Antibody substitutions at the surface of a GCN5-related N-acetyltransferase

An arginine in a loop near the amino terminus is the most distinctive residue of this site on a GCN5-related N-acetyltransferase from Eubacteriales. The binder is an antibody Fv, and both its heavy and light chains converge on that residue.

Target sequence: MGTITYGRTLTVADYNRLRRAVGWDKIRKRQAQAGLAHSALVVAARDAEQTVGMARLVTDYGYVAYIADVVVSPEYQGRGIAKAMLGMILQHIKDQLEDGEQVMVFLLAAKGREAFYRPFGFLDRPNDTYGAGMSMWLKK

Starting design: VH: QVQLQESGAGLVKPSETLSLTCGVAGGSKGGYAISWIRQPPGKGLEWIGEISNSGGRLYNPSLKSRVTISVDTSKSQFSLKLSSVTAADTAVYYCARSDLPRVQKFYFQYWGQGTLVTVSS VL: DIQMTQSPSILSASVGDRVTITCRASISIDSYLAWYQQKPGKAPTLVIYDASTLHSGVPSRFSGTESGTEFTLTISSLQPDDFATYYCQQVESLTLTFGQGTKLEIK

Predicted structure:
């Protein structure tokens, strides 16, 4: 088993291949290019030249940070790759802070994957304090 | 076109903090990052770290405990601080700019002239 | 960290020569490699990015190629202005690293 390495670059082809590998729809080329280019950080996991995982951070470096597209290829799941990528993103966010500052970090967990995120400190919504997260697919 | 200009003290005493600024003029207001890169006399280039124009920072792990890179966006002015310096930190210090392309590629299209910082008693 | 190893360290050549400079990455970096030229007392300047794409204003005698983890900068007919030190740089990892440099000097 080769050593997994982590890089900051990700092609649209690999982005969409990984999405499809976990049953998600492809993102149109123009939108994928824009999203990857404007992400505050992209982490890609490699086995040699093969990209086997990804995660990306969307933030303006204010007090809110969104983690998107956390994917590990099915063949590579269960090896701590997603944990490593998430840890890198969370450390990057923390590294931007001065003493006393905080950031609300959020994500939309895939159904059935919520338990993976809880050990990092993510709280499910709705809960006793906060209402549900809300989303929509807006079409033109 | 984009112009970069480093400034700061050229002589720093051991154990003190090296402090430089990079003024950025011209160029796209879209996404970009400023890196600090150093070159000891007669030697190669070492990437110190970067800061995006929105304030996101990445540091070389070998220097991370001693490095702070910051931005004053109102002045398009970027700063490097390197604490607890020794003679090994003597180098020409460059700032360099990468315009972030559609794919996240961090090539340095623009460089400042460089400024020598000597660490000496 | 990704180690970038350049060869040769010093290359002596004459005007008109075809020269090649090699850079080898310690792991796969796809095409995420740049070449820079640096003249004495001056800042580096970008020559090639994405392993093979010429930067704007760079003469067509410069070219870049790749095979696996090996990258080559070629100058097809060396001109006086080309005597300089050349650095490769990978941009695959979170930590950006340079090769140690190749000094191209007049024979």
């Amino acid at each position: 088993m080769g050593t997994i390495t982590y890089g900051r670059t990700l092609t649209v082809a690999d982005y969409n291949r990984l999405r499809r590998a976990v049953g998600w729809d492809k993102i149109r080329k123009r939108q994928a290019q824009a999203g990857l280019a404007h992400s505050a950080l992209v982490v890609a996991a490699r086995d040699a030249e093969q990209t086997v995982g990804m995660a990306r951070l969307v933030t303006d470096y204010g007090y809110v940070a969104y983690i998107a597209d956390v994917v590990v290829s099915p063949e590579y799941q269960g090896r701590g790759i997603a944990k490593a990528m998430l840890g890198m993103i969370l450390q990057h966010i923390k590294d931007q802070l001065e003493d006393g500052e905080q950031v609300m970090v959020f994500l939309l967990a895939a159904k059935g994957r919520e338990a993976f995120y809880r050990p990092f400190g993510f709280l499910d919504r709705p809960n006793d304090t906060y209402g549900a997260g809300m989303s929509m697919w807006l079409k033109k | 076109q984009v112009q970069l200009q480093e400034s700061g003290a050229g002589l720093v005493k051991p154990s003190e903090t090296l402090s430089l600024t990079c003024g950025v003029a011209g160029g796209s207001k879209g996404g970009y990052a400023i890196s600090w890169i150093r070159q000891p006399p007669g030697k190669g280039l070492e990437w110190i770290g970067e800061i995006s124009n929105s304030g996101g920072r990445l540091y070389n792990p070998s220097l991370k405990s001693r490095v702070t890179i910051s931005v004053d966006t109102s002045k398009s002015q970027f700063s490097l601080k390197l604490s607890s310096v020794t003679a090994a930190d003597t180098a020409v210090y460059y700032c360099a700019r990468s315009d972030l392309p559609r794919v996240q590629k961090f090539y340095f299209q623009y460089w400042g002239q460089g400024t020598l910082v000597t660490v000496s008693s | 960290d990704i180690q970038m190893t350049q060869s040769p360290s010093i290359l002596s050549a004459s005007v008109g020569d075809r020269v090649t400079i090699t850079c080898r990455a310690s792991i796969s970096i796809d095409s995420y490699l740049a070449w820079y030229q640096q003249k004495p007392g001056k800042a580096p300047t970008l020559v090639i990015y994405d392993a093979s794409t010429l930067h704007s204003g760079v003469p067509s005698r410069f070219s870049g190629t790749e095979s696996g983890t090996e990258f080559t900068l070629t100058i097809s007919s060396l001109q006086p202005d080309d005597f300089a030190t050349y650095y490769c740089q990978q941009v695959e990892s979170l930590t950006l690293t340079f090769g140690q440099g190749t000094k191209l000097e007049i024979k």

All structures and effects described here are computational predictions, evaluated at the binding interface rather than measured. Residues are numbered sequentially along each chain, not by an antibody convention.

In the starting design, the arginine, target R8, forms a salt bridge with heavy E50 and lies against heavy F106, light L94 and light L96. The light chain also reaches target T9, R46 and E49, while the heavy chain meets target H92, D95 and Q96. Each mutant is compared with the baseline, the best design up to that point.

Light L94F, in CDR-L3, is predicted to strengthen binding. The leucine rests against target R8 and hydrogen bonds to it through the backbone. Phenylalanine keeps these interactions and extends across target Y6, G7, L41 and V43. The aromatic ring probably covers a largely nonpolar patch of strands that leucine cannot span. The substitution enters the baseline.

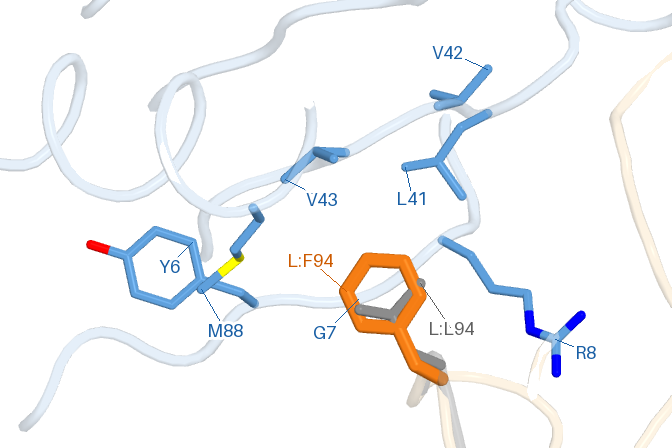
Light L94F beside target Y6, G7, R8, L41, V43 and M88, with the old side chain in gray, the new one in orange and target residues in blue. Dashes in these pictures mark polar contacts in a single prediction; only those that persist from model to model count as bonds in the text.

Heavy R57K, in CDR-H2, leaves predicted binding about the same. Lysine gives up the arginine's packing against target Q96 but retains the backbone hydrogen bond to it, which suggests that this side-chain packing contributes little. The baseline keeps arginine.

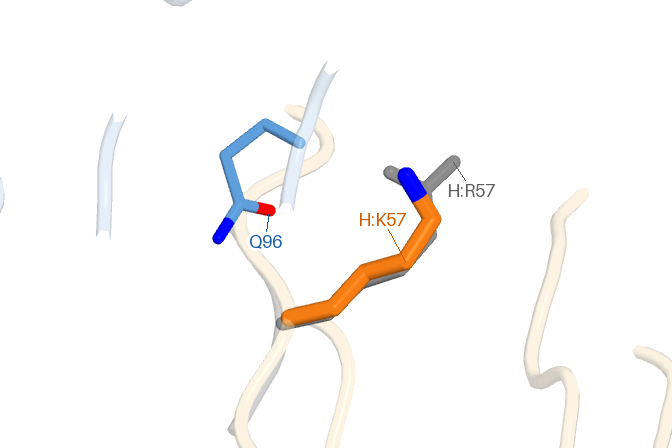
Heavy R57K next to target Q96.

For heavy L58R, the predicted effect is strongly negative. The leucine sits against target H92, whereas the mutant cannot be placed reliably on the target, so its contacts are unknown. A long, charged side chain may be a poor substitute for a compact nonpolar one here. Leucine stays.

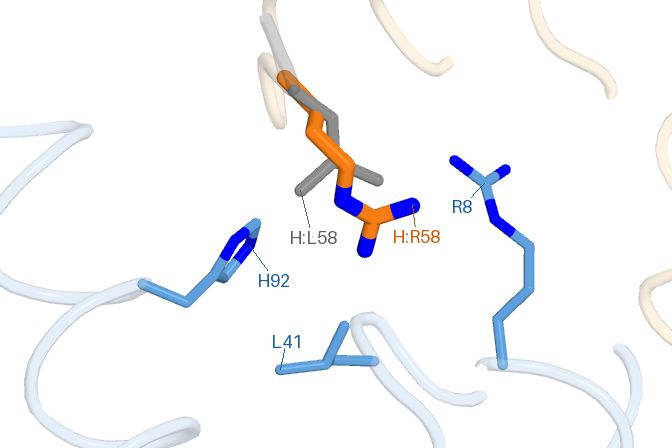
Heavy L58R with target R8, L41 and H92.

Heavy G56V, in the same loop, is expected to reduce affinity sharply. The glycine only grazes target Y61 and Q96, and the valine mutant yields no dependable model of the complex. Such slight contacts do not explain the loss, though the loop may need glycine's small size or backbone freedom. The baseline is unchanged.

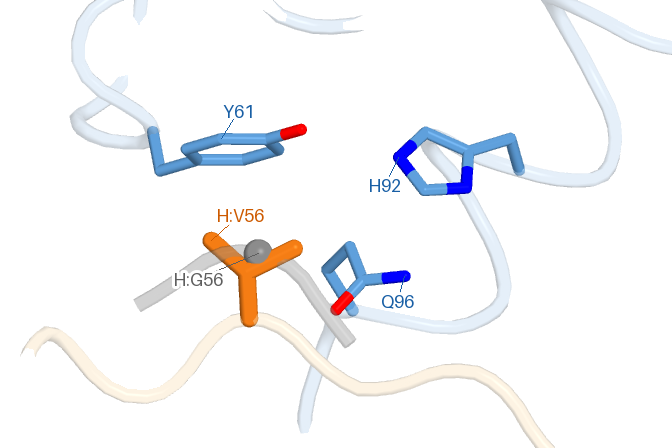
Heavy G56V near target Y61, H92 and Q96.

Heavy L58Y is predicted to diminish binding greatly. Where leucine leans on target H92, tyrosine leaves the binding arrangement uncertain. Since a neutral ring fares poorly just as arginine does, charge alone is an unlikely explanation, and the position may instead be sensitive to size and shape. Leucine is again retained.

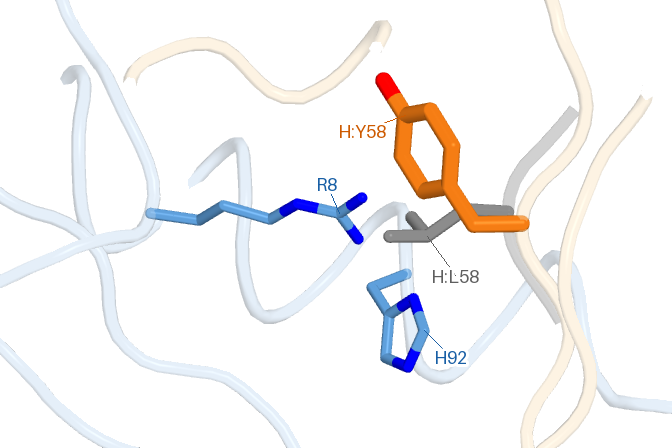
Heavy L58Y alongside target R8 and H92.

The predicted effect of light E92V, in CDR-L3, is positive. The main-chain hydrogen bond with target R8 survives, but the glutamate's salt bridge to target R46 disappears, as does one between light D30 and that arginine. Meanwhile, light F94 gains contact with target M88. A compact, beta-branched residue may seat the loop well enough to outweigh the lost charge pairs. Valine is carried forward with light F94.

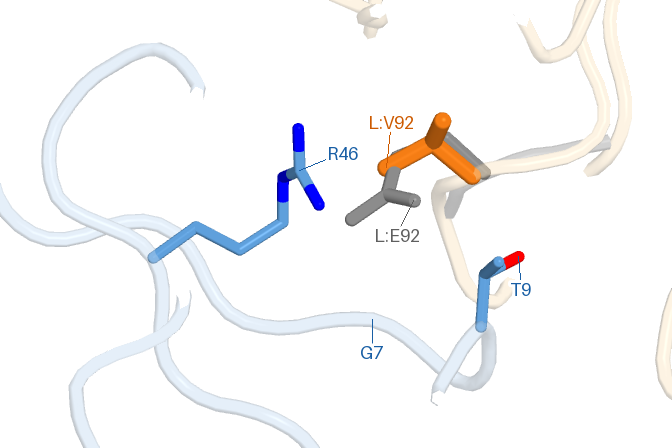
Light E92V among target G7, T9 and R46.

Light V91T is predicted to weaken binding. The valine's backbone hydrogen bonds to target T9, while threonine makes only glancing contact there. Light L96 also loses its packing against target R8, although heavy L58 gains contact with that arginine and light D30 recovers its salt bridge to target R46. As threonine and valine have similar shapes, the added polarity is the likely cause. Valine remains in the baseline.

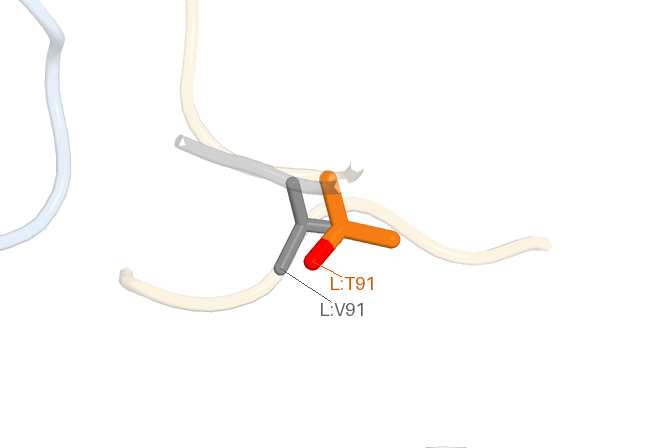
Light V91T, with no target residue close enough to be drawn.

With light F94V, affinity is expected to fall steeply. Valine preserves the backbone hydrogen bond and packing with target R8, but the ring's contacts with target Y6, G7, L41, V43 and M88 are gone. Together with the leucine variant, this suggests that the value of phenylalanine lies in reaching the strands beyond the arginine. Phenylalanine is kept.

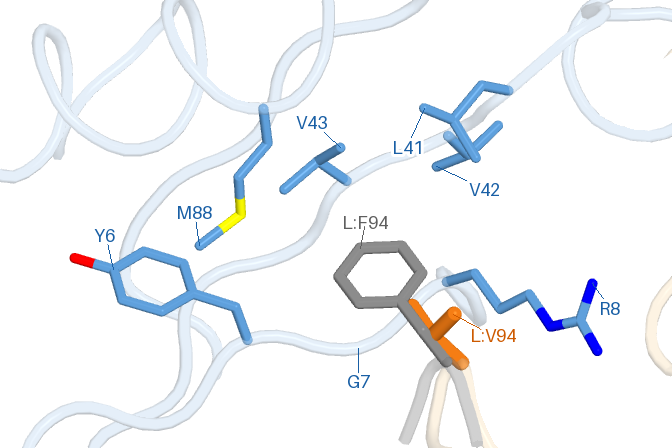
Light F94V facing target Y6, G7, R8, L41, V43 and M88.

Light S93T has an essentially neutral predicted effect. Serine makes a backbone hydrogen bond to target R8, whereas threonine merely brushes target Y6, G7 and R8. The contacts do not show why losing that bond costs so little. The baseline retains serine.

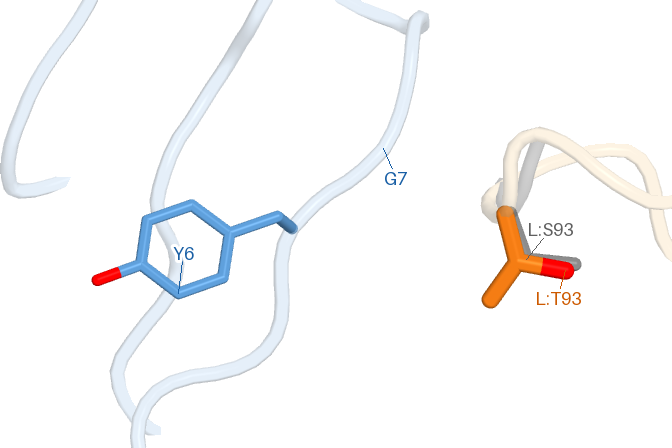
Light S93T beside target Y6 and G7.

Heavy F106Y, in CDR-H3, is expected to leave affinity much as it is. Either ring lies against target R8, so the shared aromatic surface appears sufficient and the hydroxyl brings no evident advantage. The substitution is not adopted.

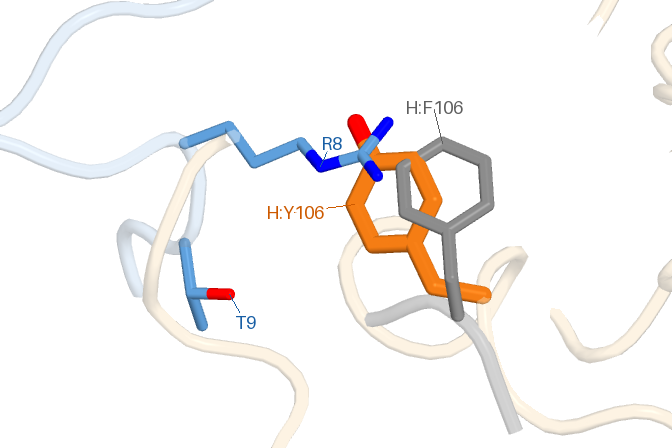
Heavy F106Y with target R8 and T9.

Light V91I is predicted to boost binding. In place of the valine's backbone hydrogen bond to target T9, isoleucine makes a packing contact with that residue, while light F94 loses touch with target M88. Read alongside the threonine mutant, this points to a position that rewards a nonpolar side chain with a little more reach. Isoleucine joins the baseline.

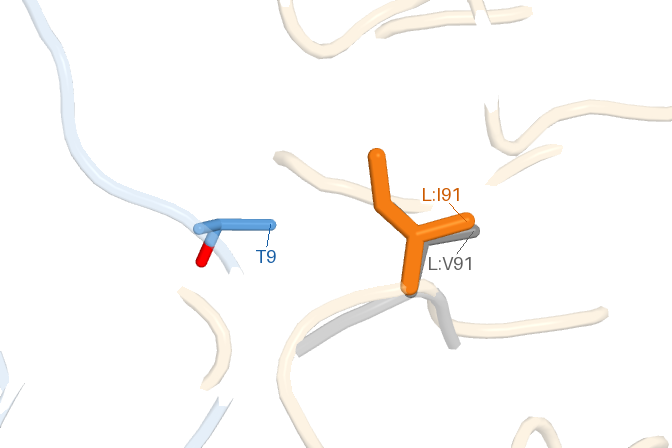
Light V91I next to target T9.

Light D30N, in CDR-L1, is expected to enhance affinity. The aspartate holds a negative charge close to target E49, which is also negative. Asparagine settles against that glutamate and hydrogen bonds both to its backbone and to target R46, and the backbone of light S28 gains a hydrogen bond to the same arginine. The neutral amide probably relieves repulsion while keeping a polar group of similar size. This mutant becomes the baseline.

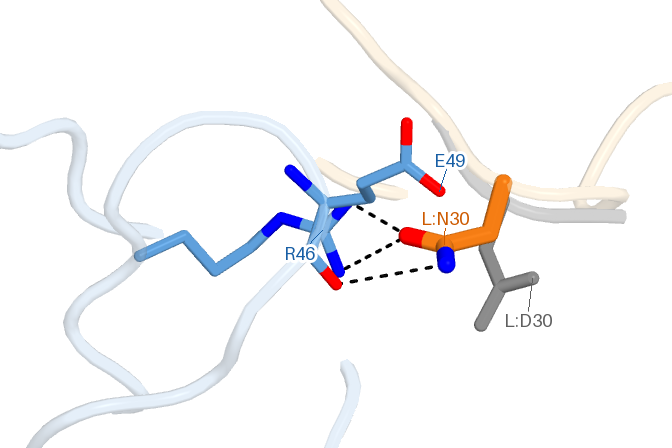
Light D30N near target R46 and E49.

Predicted binding is little changed by heavy S54N, in CDR-H2. Serine scarcely reaches target D60 and Y61, and the longer asparagine makes fuller contact with the tyrosine. This added contact seems to be worth little, and serine stays.

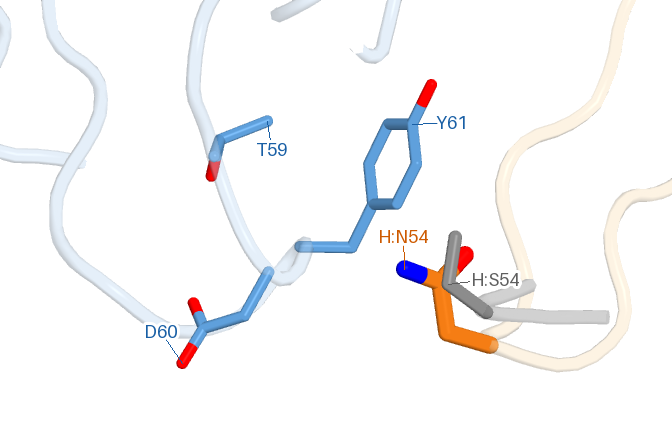
Heavy S54N alongside target T59, D60 and Y61.

Light V92L is predicted to weaken binding severely. In the current baseline, valine rests against target R46 and shares a main-chain hydrogen bond with target R8, and leucine does the same. The visible difference lies elsewhere, in the loss of the hydrogen bond between light S28 and target R46, which hardly explains so large an effect. Leucine's greater length and different branching may disturb the fit around that arginine. Valine is retained.

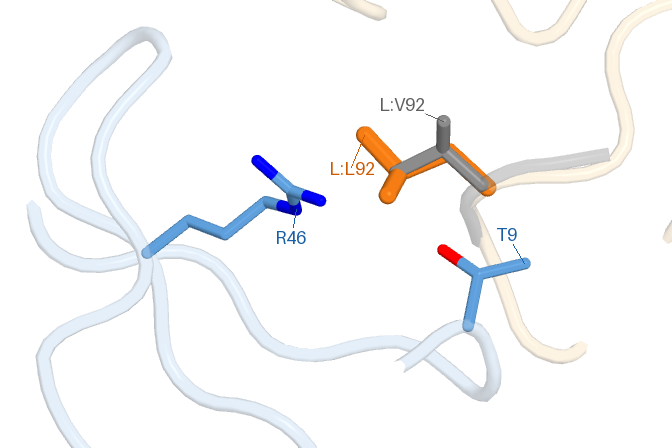
Light V92L with target T9 and R46.

Heavy E50L, in CDR-H2, has a strongly negative predicted effect. Glutamate supplies the salt bridge to target R8, and with leucine no trustworthy bound arrangement emerges. The arginine, flanked by nonpolar antibody side chains, probably needs an opposite charge beside it. The baseline keeps glutamate.

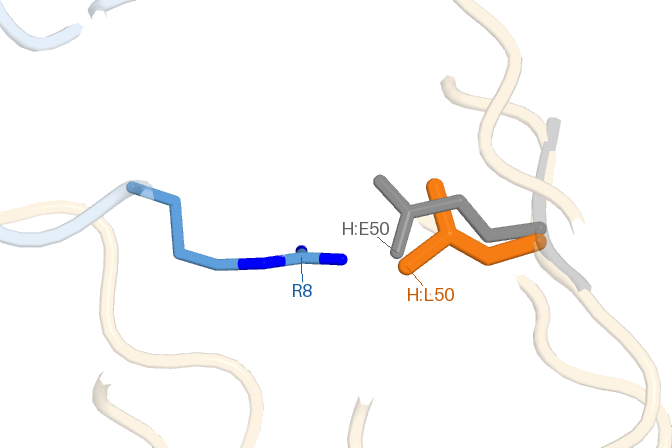
Heavy E50L, laid onto the earlier design's pose, beside target R8.

The best design of the series carries light D30N+V91I+E92V+L94F with an unchanged heavy chain. It is predicted to bind far better than the starting design, and its interface is modelled with confidence.

Final design: VH: QVQLQESGAGLVKPSETLSLTCGVAGGSKGGYAISWIRQPPGKGLEWIGEISNSGGRLYNPSLKSRVTISVDTSKSQFSLKLSSVTAADTAVYYCARSDLPRVQKFYFQYWGQGTLVTVSS VL: DIQMTQSPSILSASVGDRVTITCRASISINSYLAWYQQKPGKAPTLVIYDASTLHSGVPSRFSGTESGTEFTLTISSLQPDDFATYYCQQIVSFTLTFGQGTKLEIK

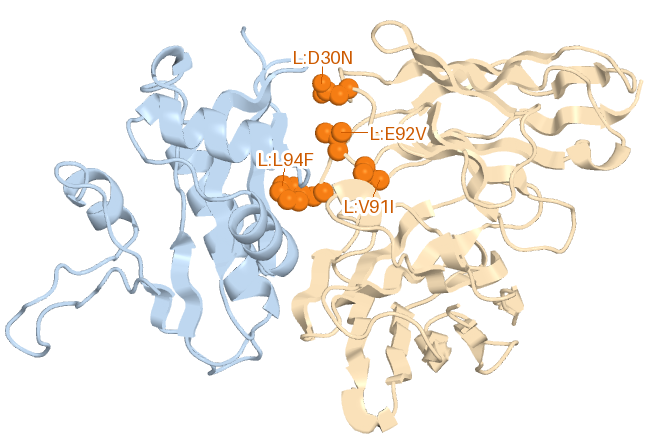
The whole final complex, with the target in pale blue, the binder in pale orange and the side chains that differ from the start as orange spheres.

The predictions favor a binder organized around target R8, with an acidic partner at heavy 50, an aromatic ring at heavy 106 and hydrogen bonds from the CDR-L3 backbone. Within that loop they favor nonpolar side chains of particular shapes: isoleucine at light 91 against target T9, valine at light 92 beside target R46, and phenylalanine at light 94 across target Y6, G7, L41 and V43. A neutral amide at light 30 suits the mixed charges of target R46 and E49. Elsewhere, heavy K64 pairs with target D95 and heavy R57 meets target Q96, and the conservative substitutions at heavy 54, 57 and 106 and light 93 make little difference.

The predictions disfavor removing the charge at heavy 50, replacing heavy G56 with valine, and placing arginine or tyrosine at heavy 58. On the light chain, they argue against an acid at 30 or 92, a polar threonine at 91, the longer leucine at 92, and any side chain at 94 too small to reach the target's nonpolar strands.